The site on Protein RADIALIS-like 4, from flowering plants, posed a mixed chemical problem: its helices displayed acidic and basic side chains beside exposed hydrophobic ones. A nanobody had to cover the nonpolar surface while finding partners for the charges it buried. All structures and binding outcomes here were computed by a model, and none was measured.

Target sequence: MASSSMSTSSWTAREDKQFEMALAKFDKDTPDRWQKIARAVGGKSTEEVKRHYELLLRDVNDIESGRYPQPRYRNTN

Starting nanobody sequence: QVQLVESGGGLVQAGGSLRLSCAASGFTSSNYFAHWYRQAPGKEREWVAAISPAGYYTHYADSVKGRFTISRDNAKNTVYLQMNSLKPEDTAVYYCNVRAILGDGSLEPYWGQGTQVTVSS

Numbering ran sequentially along each chain, without antibody conventions. In the starting complex, the binder's CDR2 loop hydrogen-bonded to target E20, while binder F33 lay against target L55, L56 and D59. Binder H35 hydrogen-bonded to target D59, and binder R99 formed salt bridges with target D59 and D62. Each round made replacements in the current lead, initially this design, and was judged against it.

In round 1, G55N+Y57L+I101W was expected to reduce affinity sharply. Binder G55 had bonded to target E20 through its backbone, Y57 had contacted target E20, L23, A24 and L56, and I101 had grazed target H52 and L55. The variant had no reliable placement, so the cause remained open.

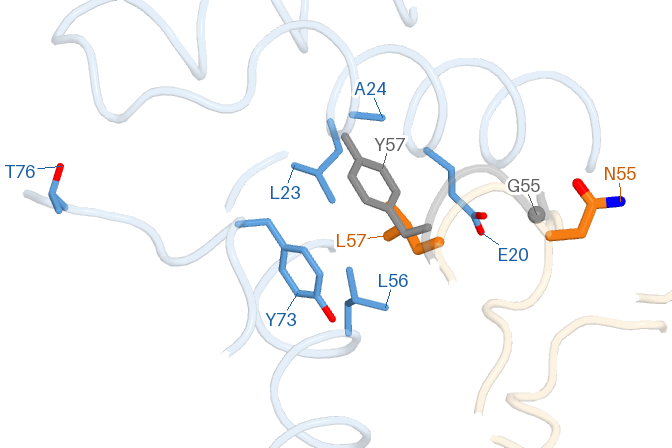
Y57L and G55N near target E20, L23, A24 and L56, with old side chains in gray, new ones in orange and target residues in blue. Each close-up shows one of several predicted models, with close polar atoms joined by dashes; some don't hold up in repeat predictions, and the text doesn't count them.

Round 2 introduced G26L+A50D+S52M, which was expected to reduce affinity. No dependable complex emerged. Methionine could not reproduce the hydroxyl hydrogen bond from binder S52 to target E20, and binder D50 put a charge where alanine had brushed target I63. Either could have contributed.

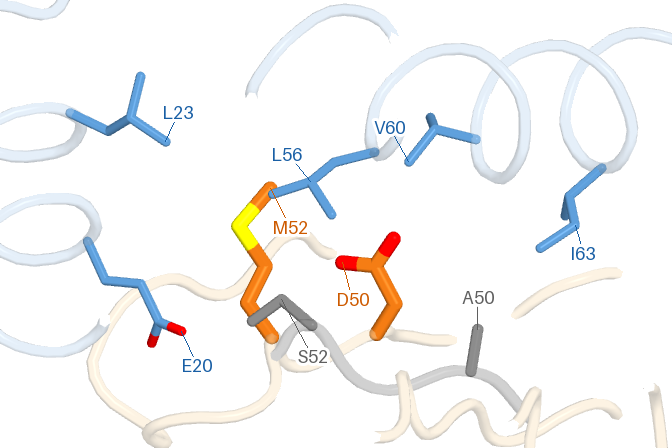
S52M and A50D with target E20, L23, L56, V60 and I63.

For F27I+H59Y+G105Y, in round 3, a large reduction in affinity was expected. Binder H59 had rested on target V60, G105 had skimmed target L55 and R58, and F27 had no steady partner. The tyrosines may have crowded the interface, but the binding geometry was too uncertain to tell.

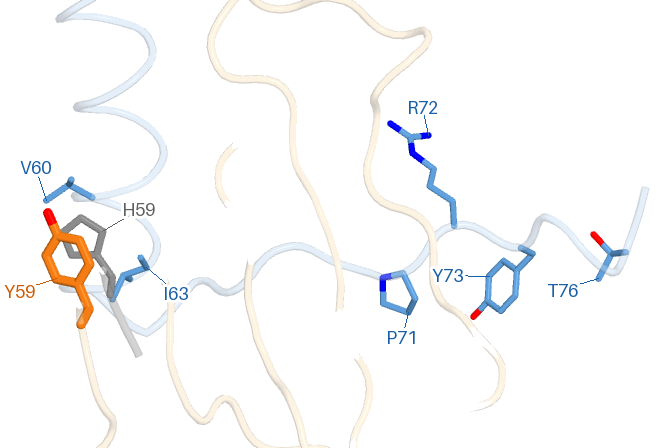
H59Y with target V60, I63 and P71.

N31T+S52E+Y57R+H59I, in round 4, was expected to reduce affinity greatly. Each position had touched the target, including binder N31 through a hydrogen bond to the backbone of target W11. No trustworthy arrangement was found. Repulsion between binder E52 and target E20, the former serine's partner, was one plausible cause.

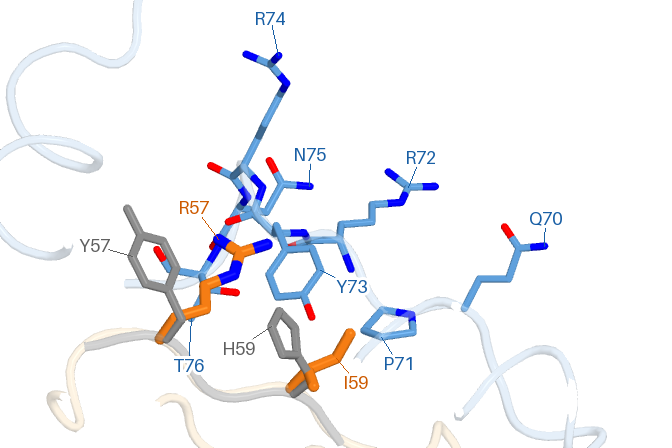
Y57R and H59I, laid onto the earlier design's pose, with target residues Q70 to T76.

Round 5 combined F27Y+H59A+G105Y and was expected to reduce affinity. Alanine removed the binder ring that had covered target V60, and the model could not place the variant reliably. G105Y was shared with round 3, but neither round isolated it.

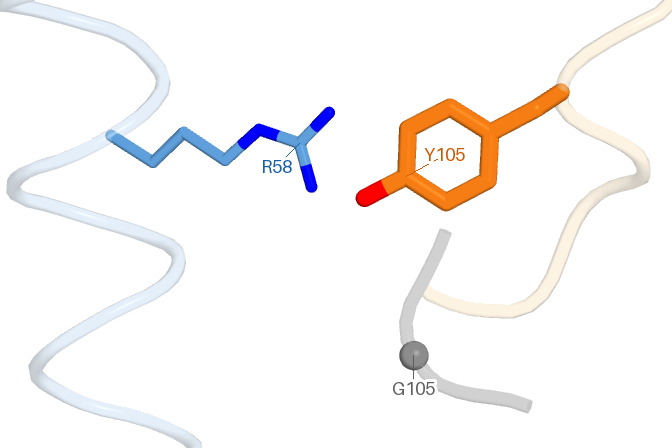
G105Y, laid onto the earlier design's pose, with target R58.

The single replacement R99L, in round 6, was expected to reduce affinity. The salt bridges to target D59 and D62 disappeared, while the leucine and binder Y37 picked up contact with target P69. That nonpolar packing apparently did not compensate for leaving the acids without their positive partner.

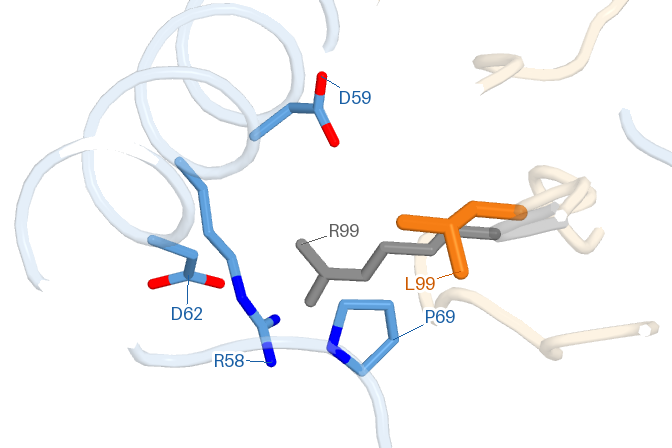
R99L with target R58, D59, D62 and P69.

With R99Y, in round 7, the expected reduction in affinity was severe. Tyrosine could not form salt bridges with target D59 and D62 either, and no credible complex resulted. Both replacements suggested that this position needed its positive charge.

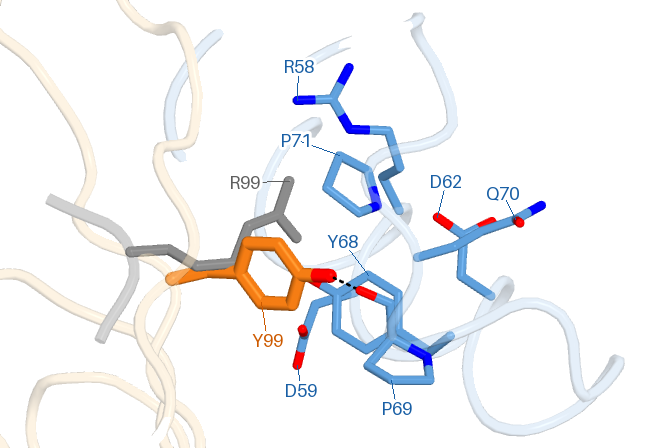
R99Y with target R58, D59, D62, Y68 and P69.

Round 8 brought F27Y+A100H+G103T+L107I, which was expected to reduce affinity. Binder positions 27 and 100 still lacked steady contacts, T103 only skimmed target T8 to S10, and I107 kept the leucine's packing on target L55. The binder shifted, but the contacts offered no clear explanation.

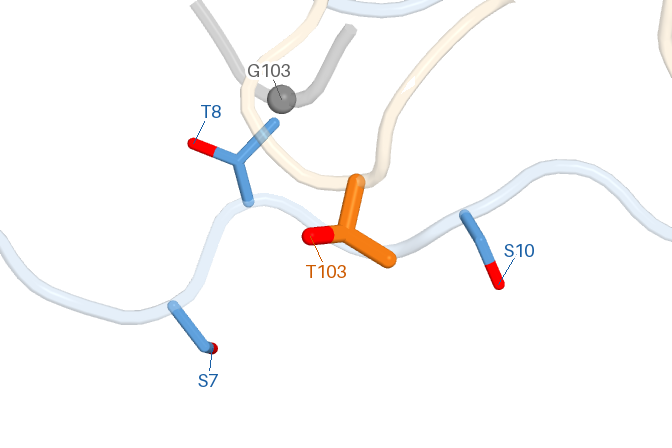
G103T with target S7, T8 and S10.

In round 9, F33Y+Y57T+A100V was expected to reduce affinity substantially. It added a hydroxyl to the binder ring lying on target L55, L56 and D59, and removed the ring beside target L23. Position 100 had made no steady contact. Without a reliable complex, the effects could not be separated.

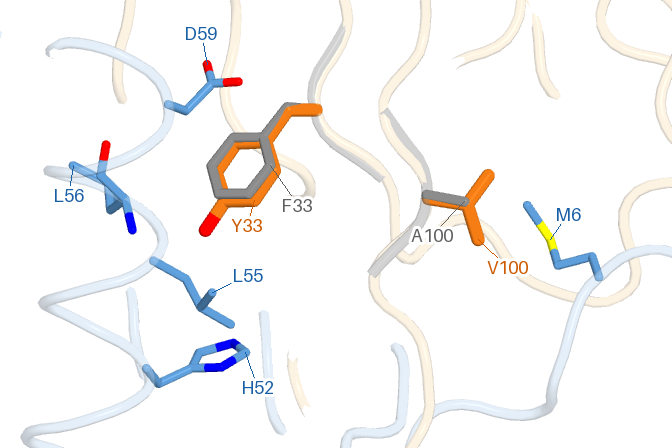
F33Y and A100V, laid onto the earlier design's pose, with target H52, L55, L56 and D59.

A54G, in round 10, was expected to enhance affinity. Glycine gave up alanine's packing on target D16, K17 and E20 but kept the backbone hydrogen bond to E20. Binder Y56 gained contact with target A24, and binder Y57 gained a hydrogen bond to the target E20 backbone. Removing the methyl group probably let CDR2 settle better against the helix. This variant became the current lead.

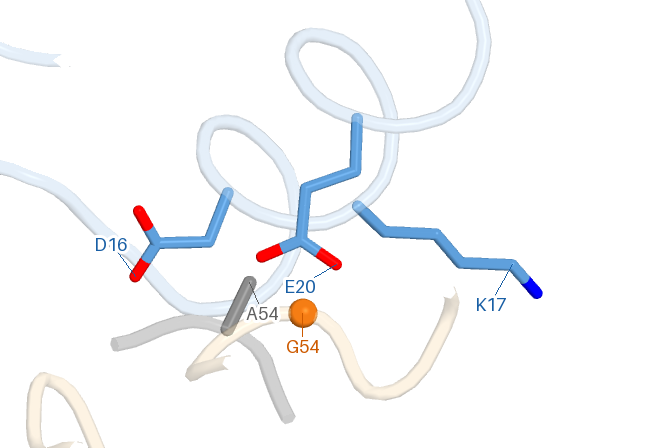
A54G with target D16, K17 and E20.

Round 11 tested G105Q, for which a steep reduction in affinity was expected. In the current lead, the backbone of binder G105 had hydrogen-bonded to target R58, whereas glutamine merely grazed target L55. The binder moved, and its W111 left target P71. The longer, neutral side chain seemed to disturb the fit without supplying a substitute interaction.

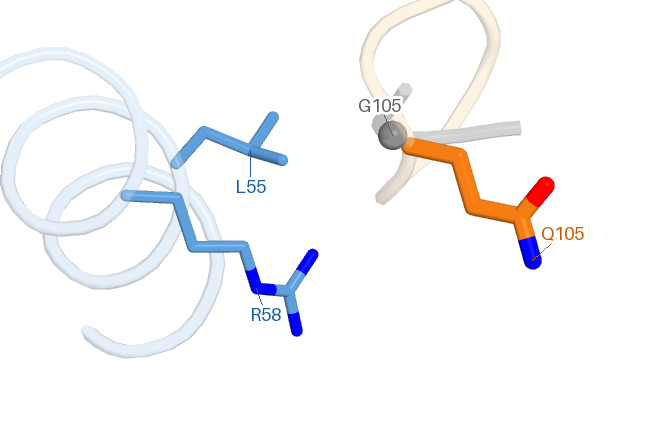
G105Q with target L55 and R58.

Y56F+G103Y+S106G, in round 12, was expected to leave affinity about unchanged. Binder F56 retained the backbone bond to target E20 and packing on E20 and M21, though not A24, suggesting that the hydroxyl was dispensable. Binder Y103 lost glycine's backbone bond to target S7, and G106 lost serine's faint contact with target R58. The current lead stayed.

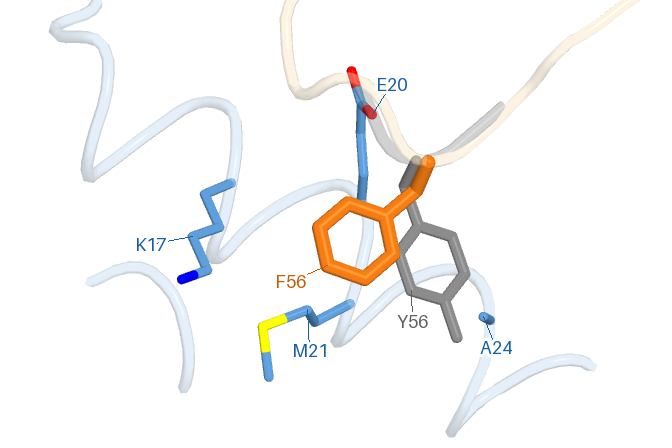
Y56F with target K17, E20, M21 and A24.

In round 13, S30E+Y56E+L102I+L107W was expected to reduce affinity. Binder E30 hydrogen-bonded to the backbone of target A13, E56 formed a salt bridge with target K17, and W107 spread from target L55 onto R58 and D59. However, binder position 56 lost target A24, I102 had no steady contact, and W111 left target P71. The new contacts evidently did not suffice, although the reason was unclear.

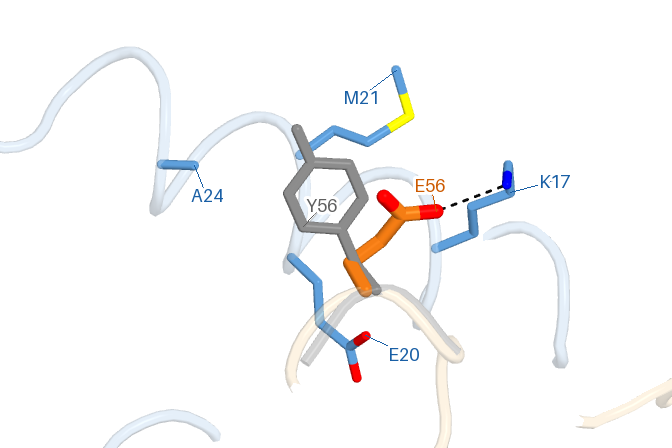
Y56E with target K17, E20, M21 and A24.

F33L+Y56F+P109F, in round 14, was expected to reduce affinity markedly. No reliable complex formed in the model. Because Y56F had been tolerated in round 12, suspicion fell on losing the binder ring over target L55 and L56, or the binder proline against target P69.

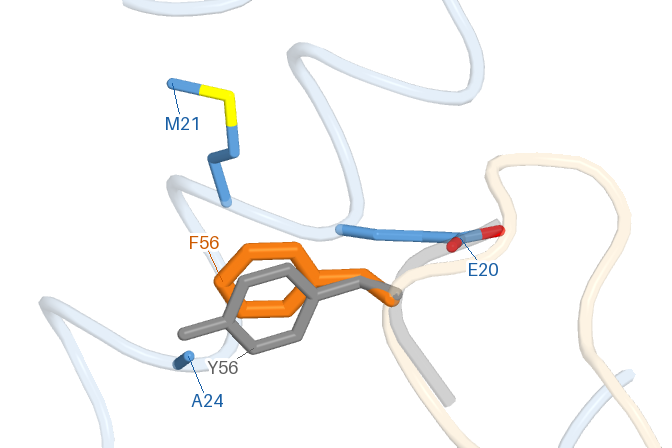
Y56F with target E20, M21 and A24.

Round 15 introduced G103P+G105D+P109D, which was expected to enhance affinity. Binder D105 exchanged glycine's backbone bond to target R58 for a salt bridge with target R51 and packing on L55. Binder P103 lost the bond to target S7, D109 stayed against target P69, and Y37 joined it there. Binder Y57 lost its bond to the target E20 backbone. The new charge pair, unavailable to glutamine or tyrosine, was a plausible source of the gain, though it was not isolated. All three replacements entered the current lead.

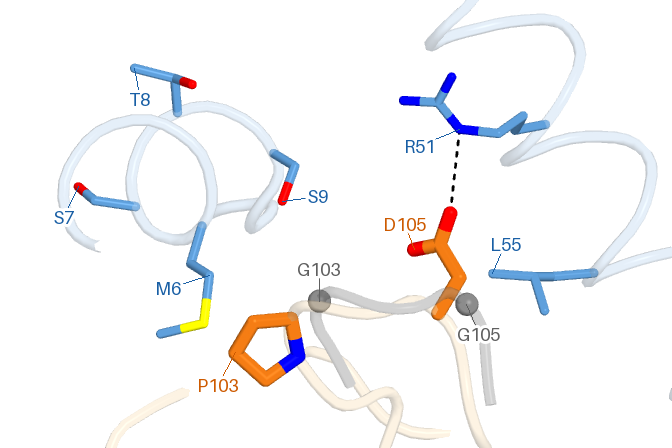
G105D and G103P with target S7, T8, S9, R51 and L55.

For Y57R, in round 16, essentially no change in affinity was expected. Tyrosine had packed on target E20 and L23 and hydrogen-bonded to the A24 backbone, while arginine only brushed E20, L23 and L56. Binder Y56 traded target A24 for K17. The ring at position 57 thus appeared nonessential, but the replacement was not kept.

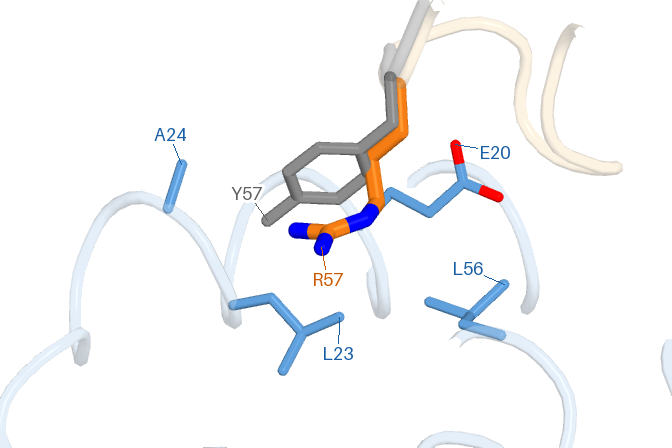
Y57R with target E20, L23, A24 and L56.

In round 17, F33W was expected to reduce affinity strongly. The larger ring kept target L56 and D59 but exchanged L55 for V60. Binder H59 lost target V60, and binder Y57 and W111 lost hydrogen bonds to the backbones of target A24 and Q70, respectively. Tryptophan seemed to fit poorly enough to displace other contacts.

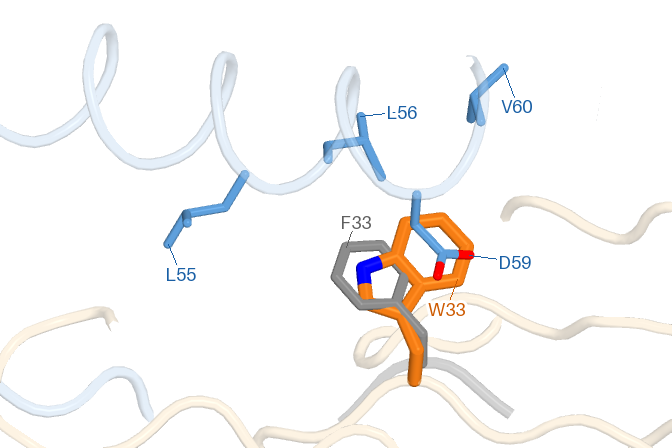
F33W with target L55, L56, D59 and V60.

F33S, in round 18, was likewise expected to reduce affinity by a wide margin. Serine hydrogen-bonded to target D59 but no longer covered the target leucines. Binder H35 lost its bond to target D59, I101 left target L55, and W111 lost its bond to target Q70. Together with the tryptophan result, this suggested a need for phenylalanine's particular size and shape.

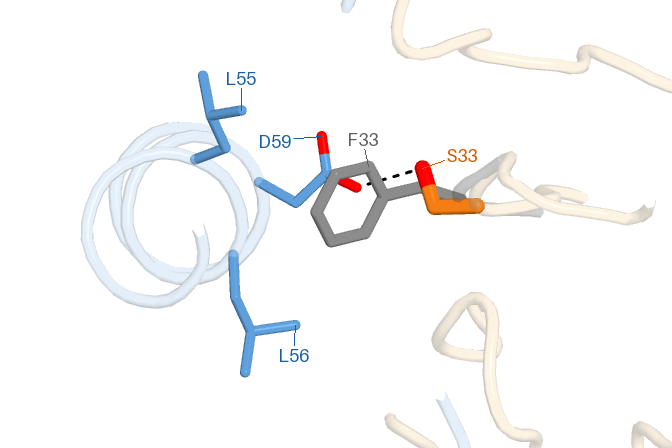
F33S with target L55, L56 and D59.

In round 19, N31S+Y57R+A100E+E108R was expected to enhance affinity. Binder N31 had only grazed the target in the current lead, whereas S31 packed on target W11 and hydrogen-bonded to D16. Binder R57 exchanged tyrosine's contacts for packing on target L56, while E100 and R108 had no steady partners. Since Y57R alone had been neutral, the compact serine was the likeliest contributor, though it was never tested alone. All four replacements were kept.

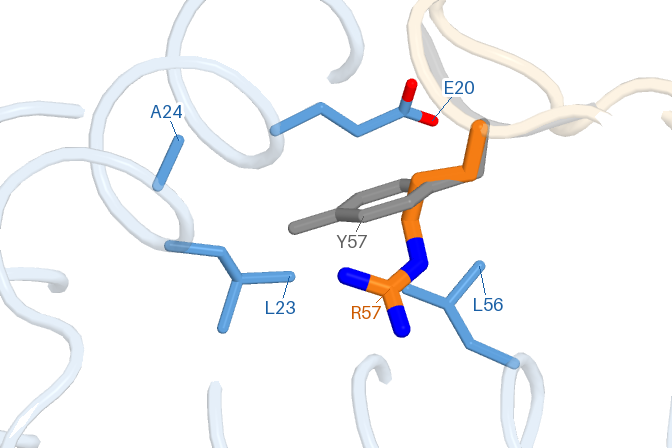
Y57R with target E20, L23, A24 and L56.

This design was the best overall, carrying N31S+A54G+Y57R+A100E+G103P+G105D+E108R+P109D. Its interface was modelled with confidence, and its expected affinity was far above that of the starting nanobody.

Final nanobody sequence: QVQLVESGGGLVQAGGSLRLSCAASGFTSSSYFAHWYRQAPGKEREWVAAISPGGYRTHYADSVKGRFTISRDNAKNTVYLQMNSLKPEDTAVYYCNVREILPDDSLRDYWGQGTQVTVSS

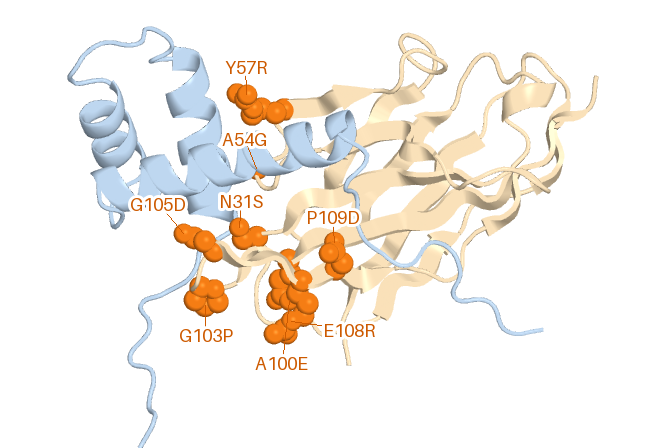
The whole final complex, with the target in pale blue, the binder in pale orange and side chains differing from the start as orange spheres.

The predictions most clearly favored phenylalanine at binder position 33 over target L55 and L56, arginine at 99 against target D59 and D62, and glycine at 54 in a loop hydrogen-bonded to target E20. Binder S52 and H35 supplied further hydrogen bonds, to target E20 and D59 respectively. On evidence from combined replacements, the predictions also favored aspartate at 105 facing target R51 and serine at 31 beside target W11 and D16. Binder position 56 tolerated phenylalanine, and 57 tolerated arginine. They disfavored resizing the side chain at 33, removing the charge at 99 and placing glutamine at 105, and, less certainly, replacing the hydroxyl at 52 with a longer nonpolar or acidic side chain.